Designing a nanobody against a Methylocella response regulator receiver protein

A phenylalanine sits on a helix of this target, a response regulator receiver protein from Methylocella, and offers its aromatic ring to a 119-residue nanobody.

Target sequence: MTRAGEPPSKRILIVEDEPFVALSLVDTLSELGFDIAACVADVRGALEVIRREHLDGALLDVRLGSERIDPVAEMLDQRACPFIFTTGLGQADIPPEYANRAILQKPFGTAALVSMLDSVFGR

Starting nanobody: EVQLVESGGGLVQPGGSLRLSCAASGRTSSIDVMGWFRQAPGQEREFVALIGWSDGRTDYSDSAKGRFTISRDNAKNTVYLQMNSLKPEDTGVYFCAAAVLRTELVIYWGQGTQVTVSS

A model of the two together, with the target as the first chain:
């Protein structure tokens, strides 16, 4: 669809520490018309972006090296900012308090990603 | 900074082959991944192939599997895309990309090289 008359691009944070996945996500979301606030590889970087930016959504890798994503998810919840978990181990990797949240299990195809983005963030 | 220069594009008939090259210069020791993306007129840019700079791990799009091979020459800081069995739908501008991921992802892009598959 043309850019005239479209709503403003959704501004998205990506938290991902694997370079292949990070590059692919940024490219895909950019081509789909999302505005990428940043793609960061650790919890501290994610929290800094959340503090400084208005965000319309986030993609959160459940594990970042030895760190857990919980502090980031908590801050996004406090701001009523929707998010999708990405996970290598599926539901078992997700803390019980987030059992009902949107999950994309890696590896995922473009179609699954697009469907989840539409469902959770809208376009 | 990282600079990328593509070469090897051109006009080829269906079923033909081309080899694209992408030479990286600058702070190349920081690169984590290099790869190729393409964009046809009126289409969104799409992933073609990626290669891990240190581990050599590769990934290919469905349209590239079995026909294209990504490789690297770390001594020359160069990545190659060997494209075989080319089809008209492979026509487009092919962009080299390099990704550096420390705290925040930075992506460097080349200028693109045109590939045209037409009889």
């Amino acid at each position: 669809m043309t850019r005239a008359g479209e709503p403003p691009s959704k501004r998205i944070l990506i938290v991902e520490d694997e370079p292949f996945v990070a590059l692919s996500l940024v490219d895909t979301l950019s081509e789909l018309g999302f505005d990428i606030a940043a793609c960061v590889a650790d919890v501290r970087g994610a929290l800094e972006v959340i503090r400084r930016e208005h965000l319309d959504g986030a993609l959160l890798d459940v594990r970042l090296g030895s760190e857990r994503i919980d502090p980031v998810a908590e801050m996004l919840d406090q701001r009523a900012c929707p998010f999708i978990f990405t996970t290598g181990l599926g539901q078992a990797d997700i803390p019980p308090e987030y059992a009902n949240r949107a999950i994309l299990q890696k590896p995922f195809g473009t179609a699954a990603l697009v469907s989840m983005l539409d469902s959770v963030f809208g376009r | 900074e990282v600079q990328l220069v593509e070469s090897g594009g051109g006009l080829v008939q269906p079923g033909g082959s081309l080899r694209l090259s992408c030479a990286a210069s600058g702070r190349t020791s920081s690169i984590d991944v290099m790869g190729w993306f393409r964009q046809a007129p009126g289409q969104e840019r799409e992933f073609v192939a990626l290669i891990g700079w240190s581990d050599g791990r590769t990934d290919y799009s469905d349209s590239a599997k079995g026909r294209f091979t990504i490789s690297r020459d770390n001594a020359k800081n160069t990545v190659y895309l060997q494209m075989n069995s080319l089809k008209p739908e492979d026509t487009g501008v092919y962009f080299c990309a390099a990704a550096v991921l420390r705290t925040e992802l930075v992506i460097y892009w080349g200028q693109g090289t045109q590939v045209t598959v037409s009889s």

That phenylalanine is F20. Its helix also carries P19, L23 and D27, and nearby lie a strand (A38 to V40) and a second helix bearing V49 and R52. Numbering is sequential along each chain and follows no antibody scheme. All structures and effects here come from computation, not from experiment. Each design mutates the template, the best nanobody so far, and is compared with it.

1. In CDR3, A99 rests against target L23, and I107 against L23 and V26. What do A99->M and I107->L do together? Prediction: Computed binding goes down sharply. No reliable pose emerges, so the new contacts are unknown. Methionine may crowd a space suited to alanine, but either mutation could be responsible.

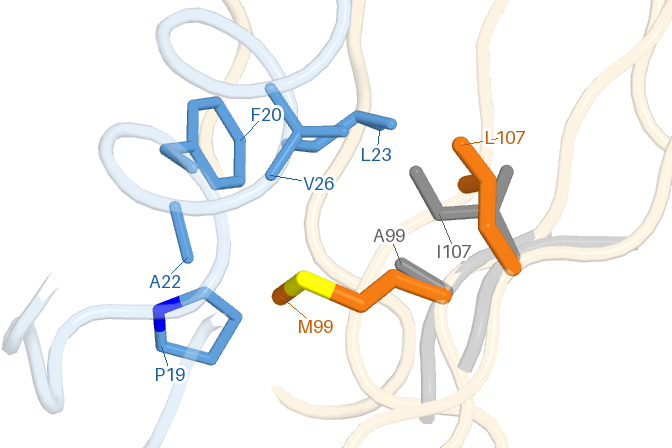
A99->M and I107->L overlaid on the template's pose near target L23 and V26, with old side chains gray, new ones orange and target residues blue. Throughout, dashed lines are the polar contacts of just the one model drawn; the text follows the consensus of the predictions, so the two can differ.

2. CDR3's L101 contacts target D17, P19 and A41, while E104 lies against V40. How does a design with L101->G and E104->D fare? Prediction: It scores far below the template and cannot be placed with confidence. Both side chains shrink, and glycine also loosens the backbone, so the loop may lose both grip and shape.

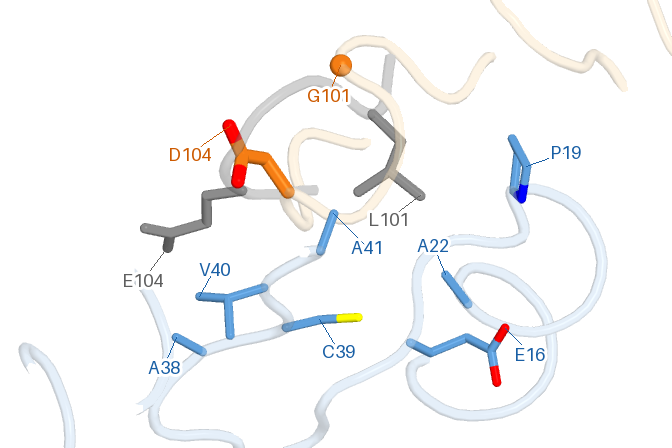
L101->G and E104->D overlaid on the template's pose near target P19, V40 and A41.

3. R57 in CDR2 forms a salt bridge with target E18 and leans on F20. What follows from R57->K? Prediction: The mutation is expected to weaken binding. Lysine keeps the charge but loses the bridge and only grazes F20. Arginine's longer reach and flat guanidinium group probably let it serve both partners at once.

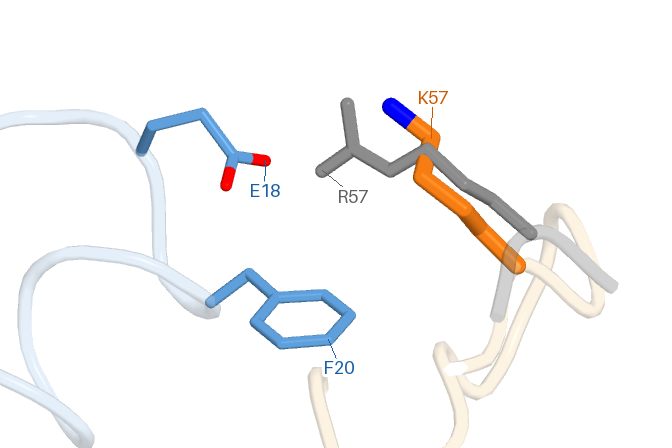
R57->K beside target E18 and F20.

4. D59 in CDR2 touches target F20, and R102 in CDR3 just brushes A41. Where do D59->Y and R102->G lead? Prediction: Computed binding falls steeply. Tyrosine still meets F20, glycine still brushes A41, and binder E104 even gains a salt bridge to target R52. These contacts do not explain the loss.

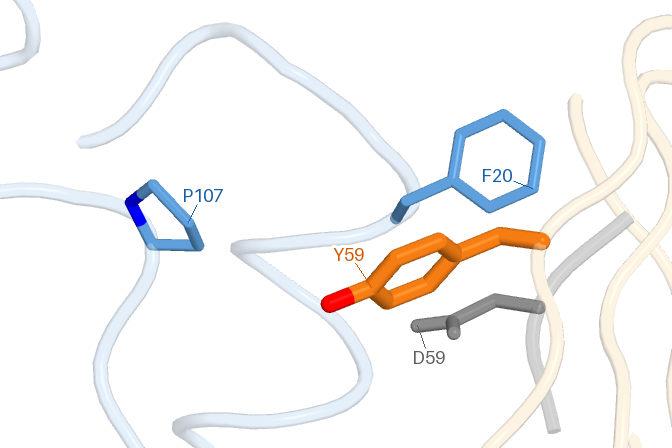
D59->Y with target F20 and P107.

5. Given R102's faint contact with target A41 and I107's contacts with L23 and V26, what comes of R102->E with I107->L? Prediction: The design scores well below the template. Both positions keep their partners, although framework E44 leaves target E31. A new negative charge may be unwelcome near this acidic site, or leucine may fit less well. Each mutation echoes an earlier loss, but neither is tested alone.

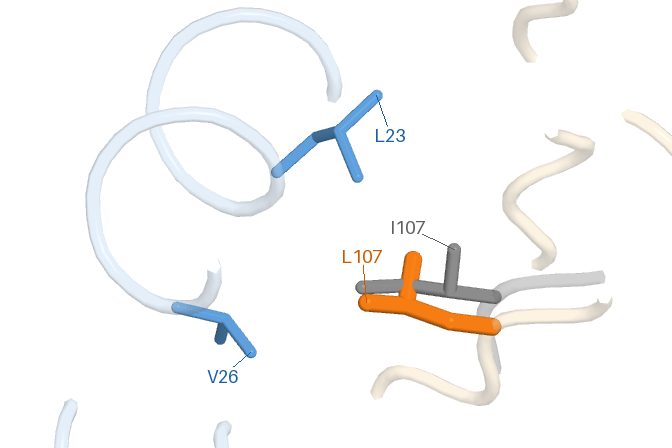
I107->L against target L23 and V26.

6. E104 in CDR3 lies against target V40. What is the effect of E104->Y? Prediction: Computed binding goes up, and this design becomes the template. Tyrosine contacts target A38, V40 and V49 and hydrogen bonds to R52, while binder T103 gains a hydrogen bond to target D42. The ring probably covers this nonpolar patch better than a carboxylate can, with its hydroxyl suiting the polar rim.

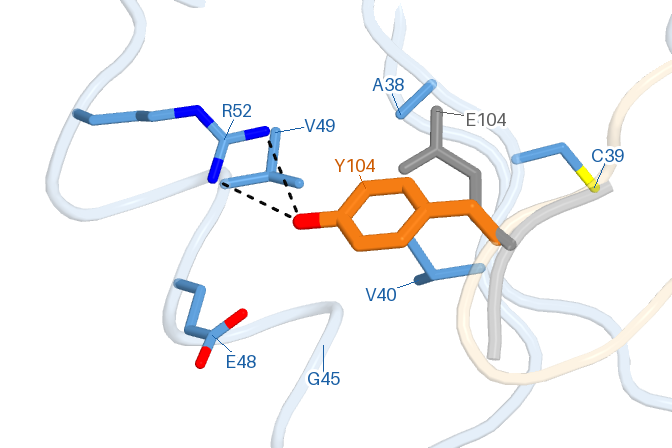
E104->Y among target A38, V40, V49 and R52.

7. In CDR2, L50 sits against target F20 and I51 scarcely reaches it. How do L50->R and I51->L compare? Prediction: The pair scores above the template and replaces it, joining Y104. R50 keeps the F20 contact, adds S24 and forms a salt bridge with D27, while L51 stays peripheral. Binder V33 takes over from F37 against target L23, and framework F47 gains a backbone hydrogen bond to target E31. The salt bridge is a plausible cause, though this design cannot separate the mutations.

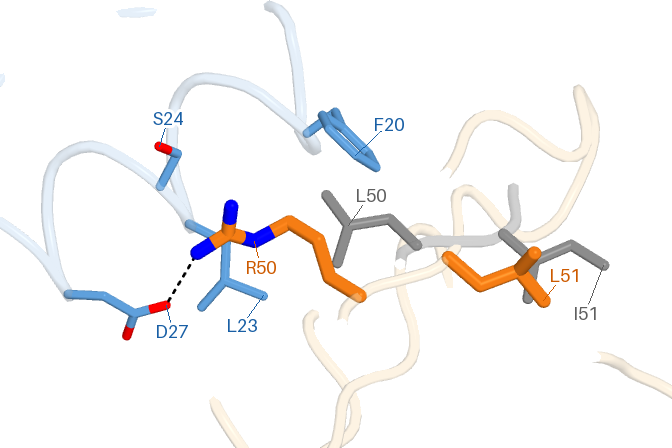
L50->R and I51->L near target F20, S24 and D27.

8. G52 in CDR2 grazes target F20, and I107 now rests on L23. What happens with G52->P and I107->V? Prediction: They are expected to weaken binding greatly. Proline meets F20 and binder R50 hydrogen bonds to target S24, but R57 loses both E18 and F20. Valine hardly reaches L23, and the bond from T103 to target D42 disappears. Proline may distort CDR2, while valine may be too short.

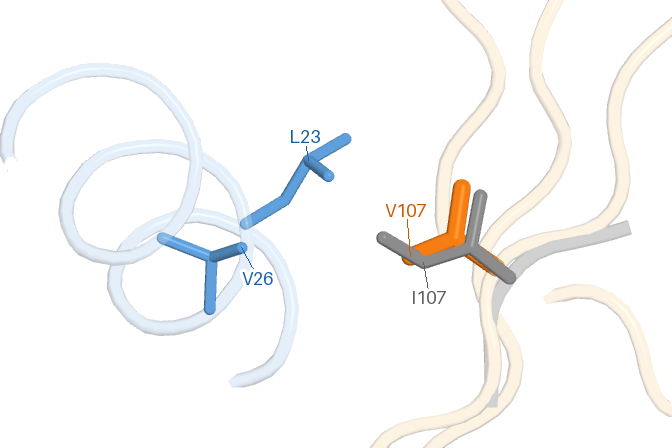
I107->V near target L23 and V26.

9. D32 in CDR1 touches target P19, and A99 touches L23. What do D32->N and A99->L bring? Prediction: This design lands far below the template. Both contacts survive, but binder L105 loses target A22 and F47 loses its bond to E31. A larger residue at 99 could nudge the nanobody out of position, which would also fit design 1, though D32->N may contribute.

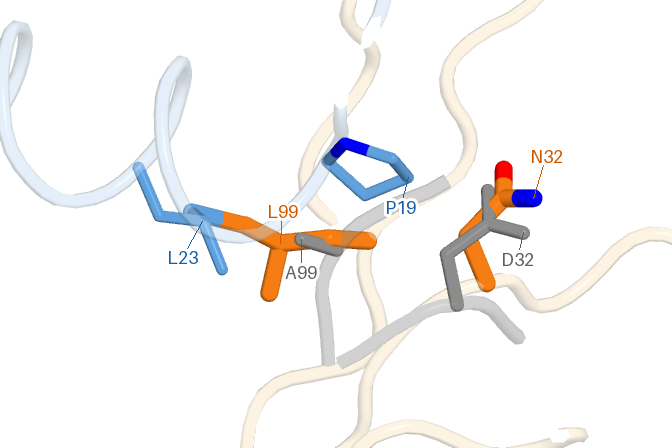
D32->N and A99->L beside target P19 and L23.

10. G52 makes only glancing contact with target F20. What does G52->D do on its own? Prediction: Computed binding is essentially unchanged, and the template keeps its glycine. Aspartate lies against F20, so there seems to be room for a side chain, but the added contact brings no evident benefit.

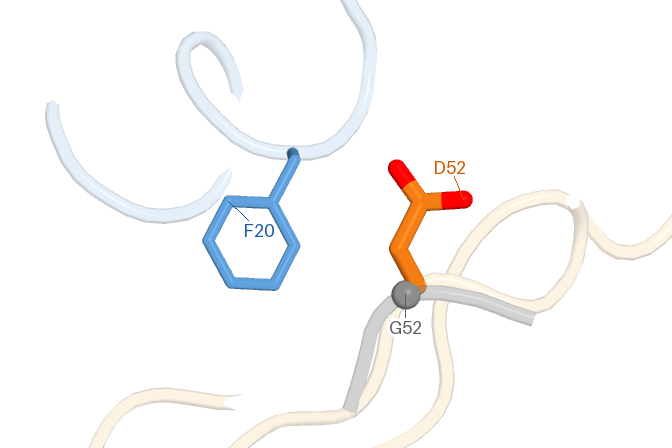
G52->D next to target F20.

11. L101 fits among target D17, P19 and A41. How does L101->I turn out? Prediction: Computed binding drops sharply. Isoleucine retains only P19. Binder R50 trades target S24 for L23, L105 loses A22, and F47 loses E31. Isoleucine has the same atoms as leucine but branches nearer the backbone, which probably keeps it from filling the same niche.

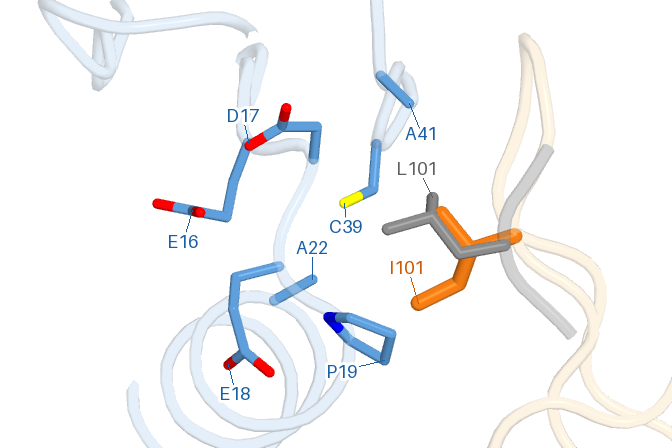
L101->I among target D17, P19 and A41.

12. R57 pairs with target E18, and both R57 and D59 contact F20. What is the result of R57->M with D59->V? Prediction: The design scores far below the template, with no dependable pose. Methionine cannot form the E18 salt bridge, a likely cost given design 3, while valine's share is unknown.

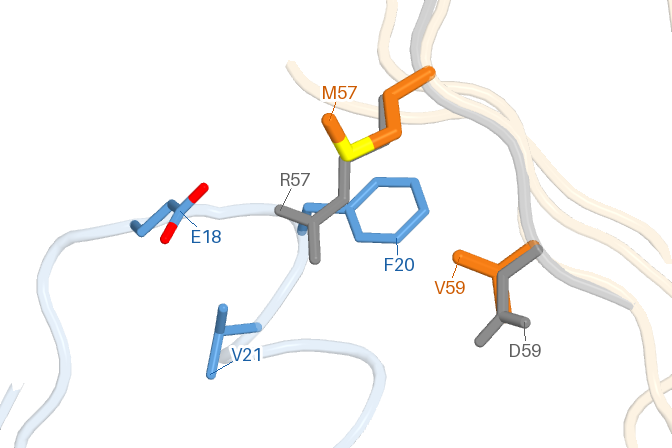
R57->M and D59->V overlaid on the template's pose near target E18, F20 and V21.

13. D32 meets target P19, and R50 spans F20, S24 and D27. What about D32->F with R50->K? Prediction: Modelled binding goes down a long way, and the nanobody's placement is uncertain. Phenylalanine may be too bulky beside P19, or lysine may fail to match arginine's reach.

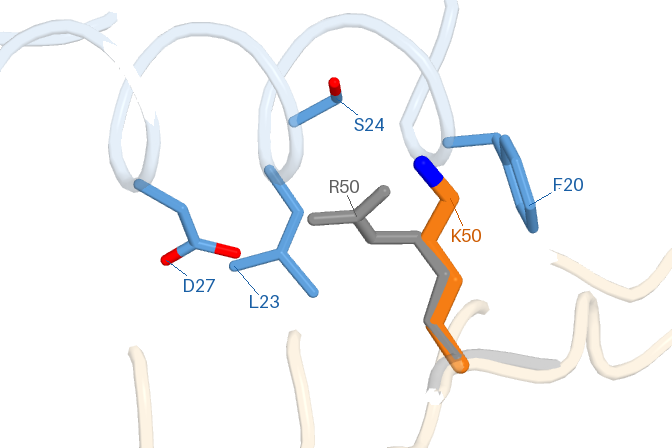
R50->K overlaid on the template's pose near target F20, S24 and D27.

14. L51 hardly contacts target F20, while R57 engages both F20 and E18. How do L51->I and R57->E perform? Prediction: They are expected to weaken binding considerably. Isoleucine remains marginal, glutamate only skims F20, and the salt bridge is gone, as is F47's bond to target E31. Repulsion from E18 is a likely contributor, although the two mutations are not separated.

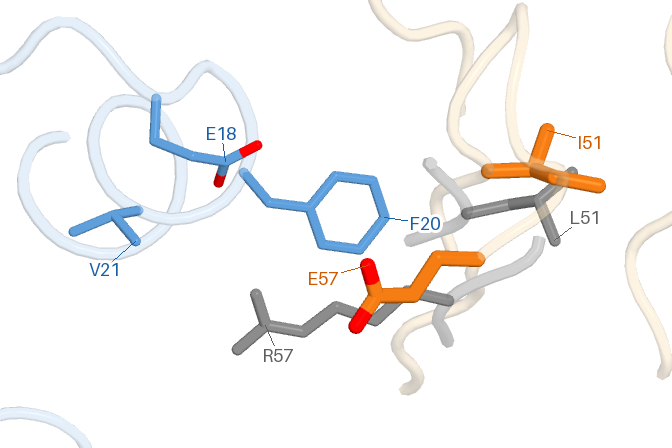
L51->I and R57->E near target E18 and F20.

15. With D32 against target P19 and L51 at the fringe of F20, what do D32->W and L51->F produce? Prediction: The result scores well below the template and yields no trustworthy pose. Tryptophan could crowd the target's surface near P19, and phenylalanine could disturb the nanobody's own packing.

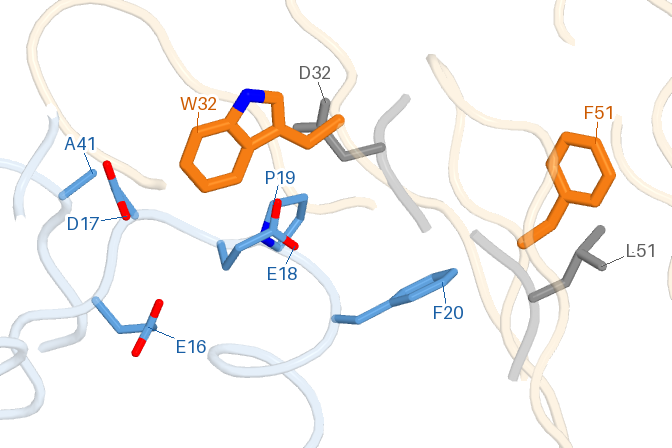
D32->W and L51->F overlaid on the template's pose near target D17, P19 and F20.

16. R50 contacts target F20 and S24 and pairs with D27, whereas V106 in CDR3 has no consistent partner. What follows from R50->L and V106->K? Prediction: Computed binding goes down. Leucine touches F20 and L23 but gives up S24 and the salt bridge, the likeliest cost. K106 finds no lasting partner either, and binder I107 regains target V26.

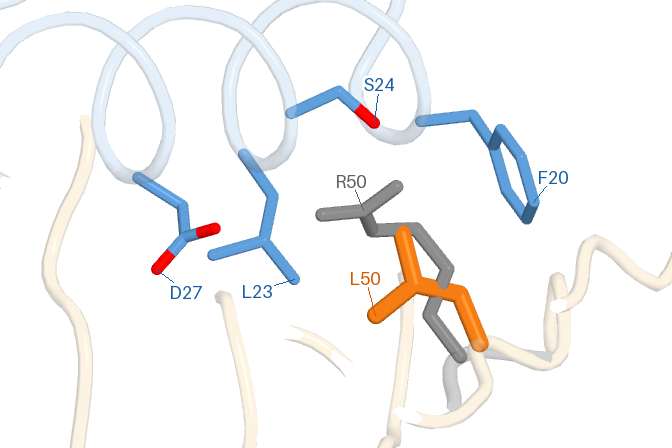
R50->L near target F20, L23 and D27, in the design that also carries V106->K.

17. R50 again starts with target F20, S24 and D27 as its partners. What does R50->L do alone? Prediction: This design also scores below the template. Leucine contacts only F20. Framework F37 and R45 recover their starting contacts, while V33 loses target L23 and F47 loses E31. Because L51 is still present, this isolates a benefit from arginine at 50, probably through its bridge to D27.

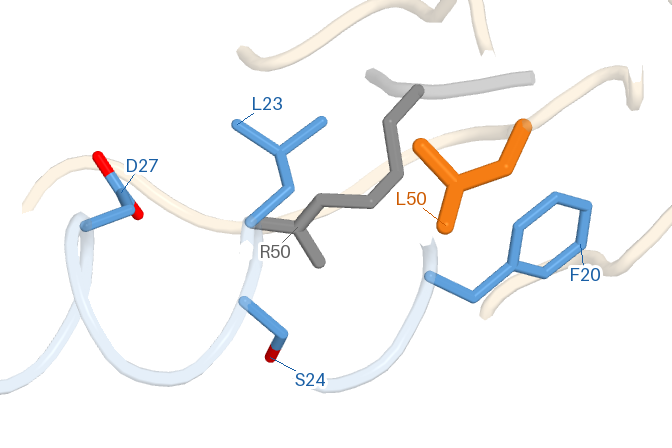
R50->L alone, near target F20, S24 and D27.

The best nanobody is design 7, which carries L50->R, I51->L and E104->Y. It scores above the starting design, and its predicted interface is confident.

Final nanobody: EVQLVESGGGLVQPGGSLRLSCAASGRTSSIDVMGWFRQAPGQEREFVARLGWSDGRTDYSDSAKGRFTISRDNAKNTVYLQMNSLKPEDTGVYFCAAAVLRTYLVIYWGQGTQVTVSS

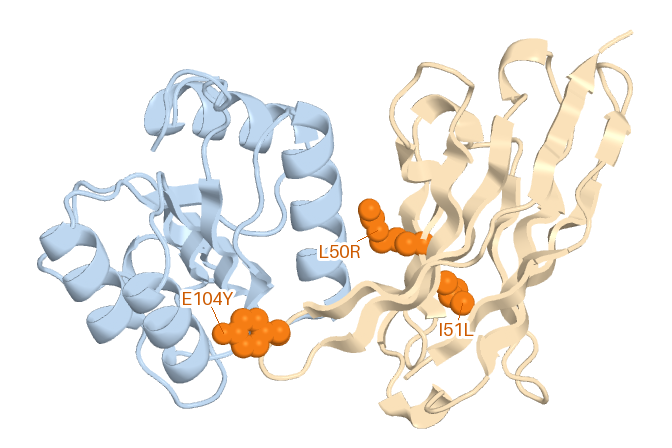
The final complex, with the target pale blue, the nanobody pale orange and the side chains that differ from the start as orange spheres.

The predictions favor a binder that surrounds target F20 and pairs with the acidic residues on either side. Arginine suits both binder positions involved, 57 for E18 and 50 for D27. In CDR3, they favor leucine at 101 beside target D17, P19 and A41, and tyrosine at 104, which covers A38, V40 and V49 and, in the final model, hydrogen bonds to E48 and R52. Binder T103 and L105 make backbone hydrogen bonds to target A41 and C39, while V33, A99 and I107 supply nonpolar contact with L23. Of these five, only 99 and 107 are varied.

The predictions argue against replacing either arginine, even with lysine at 57, and against isoleucine at 101. Bulk at 32 or 99, proline at 52, and changes at 59, 102 or 107 also look unfavorable, but that evidence comes only from paired mutations.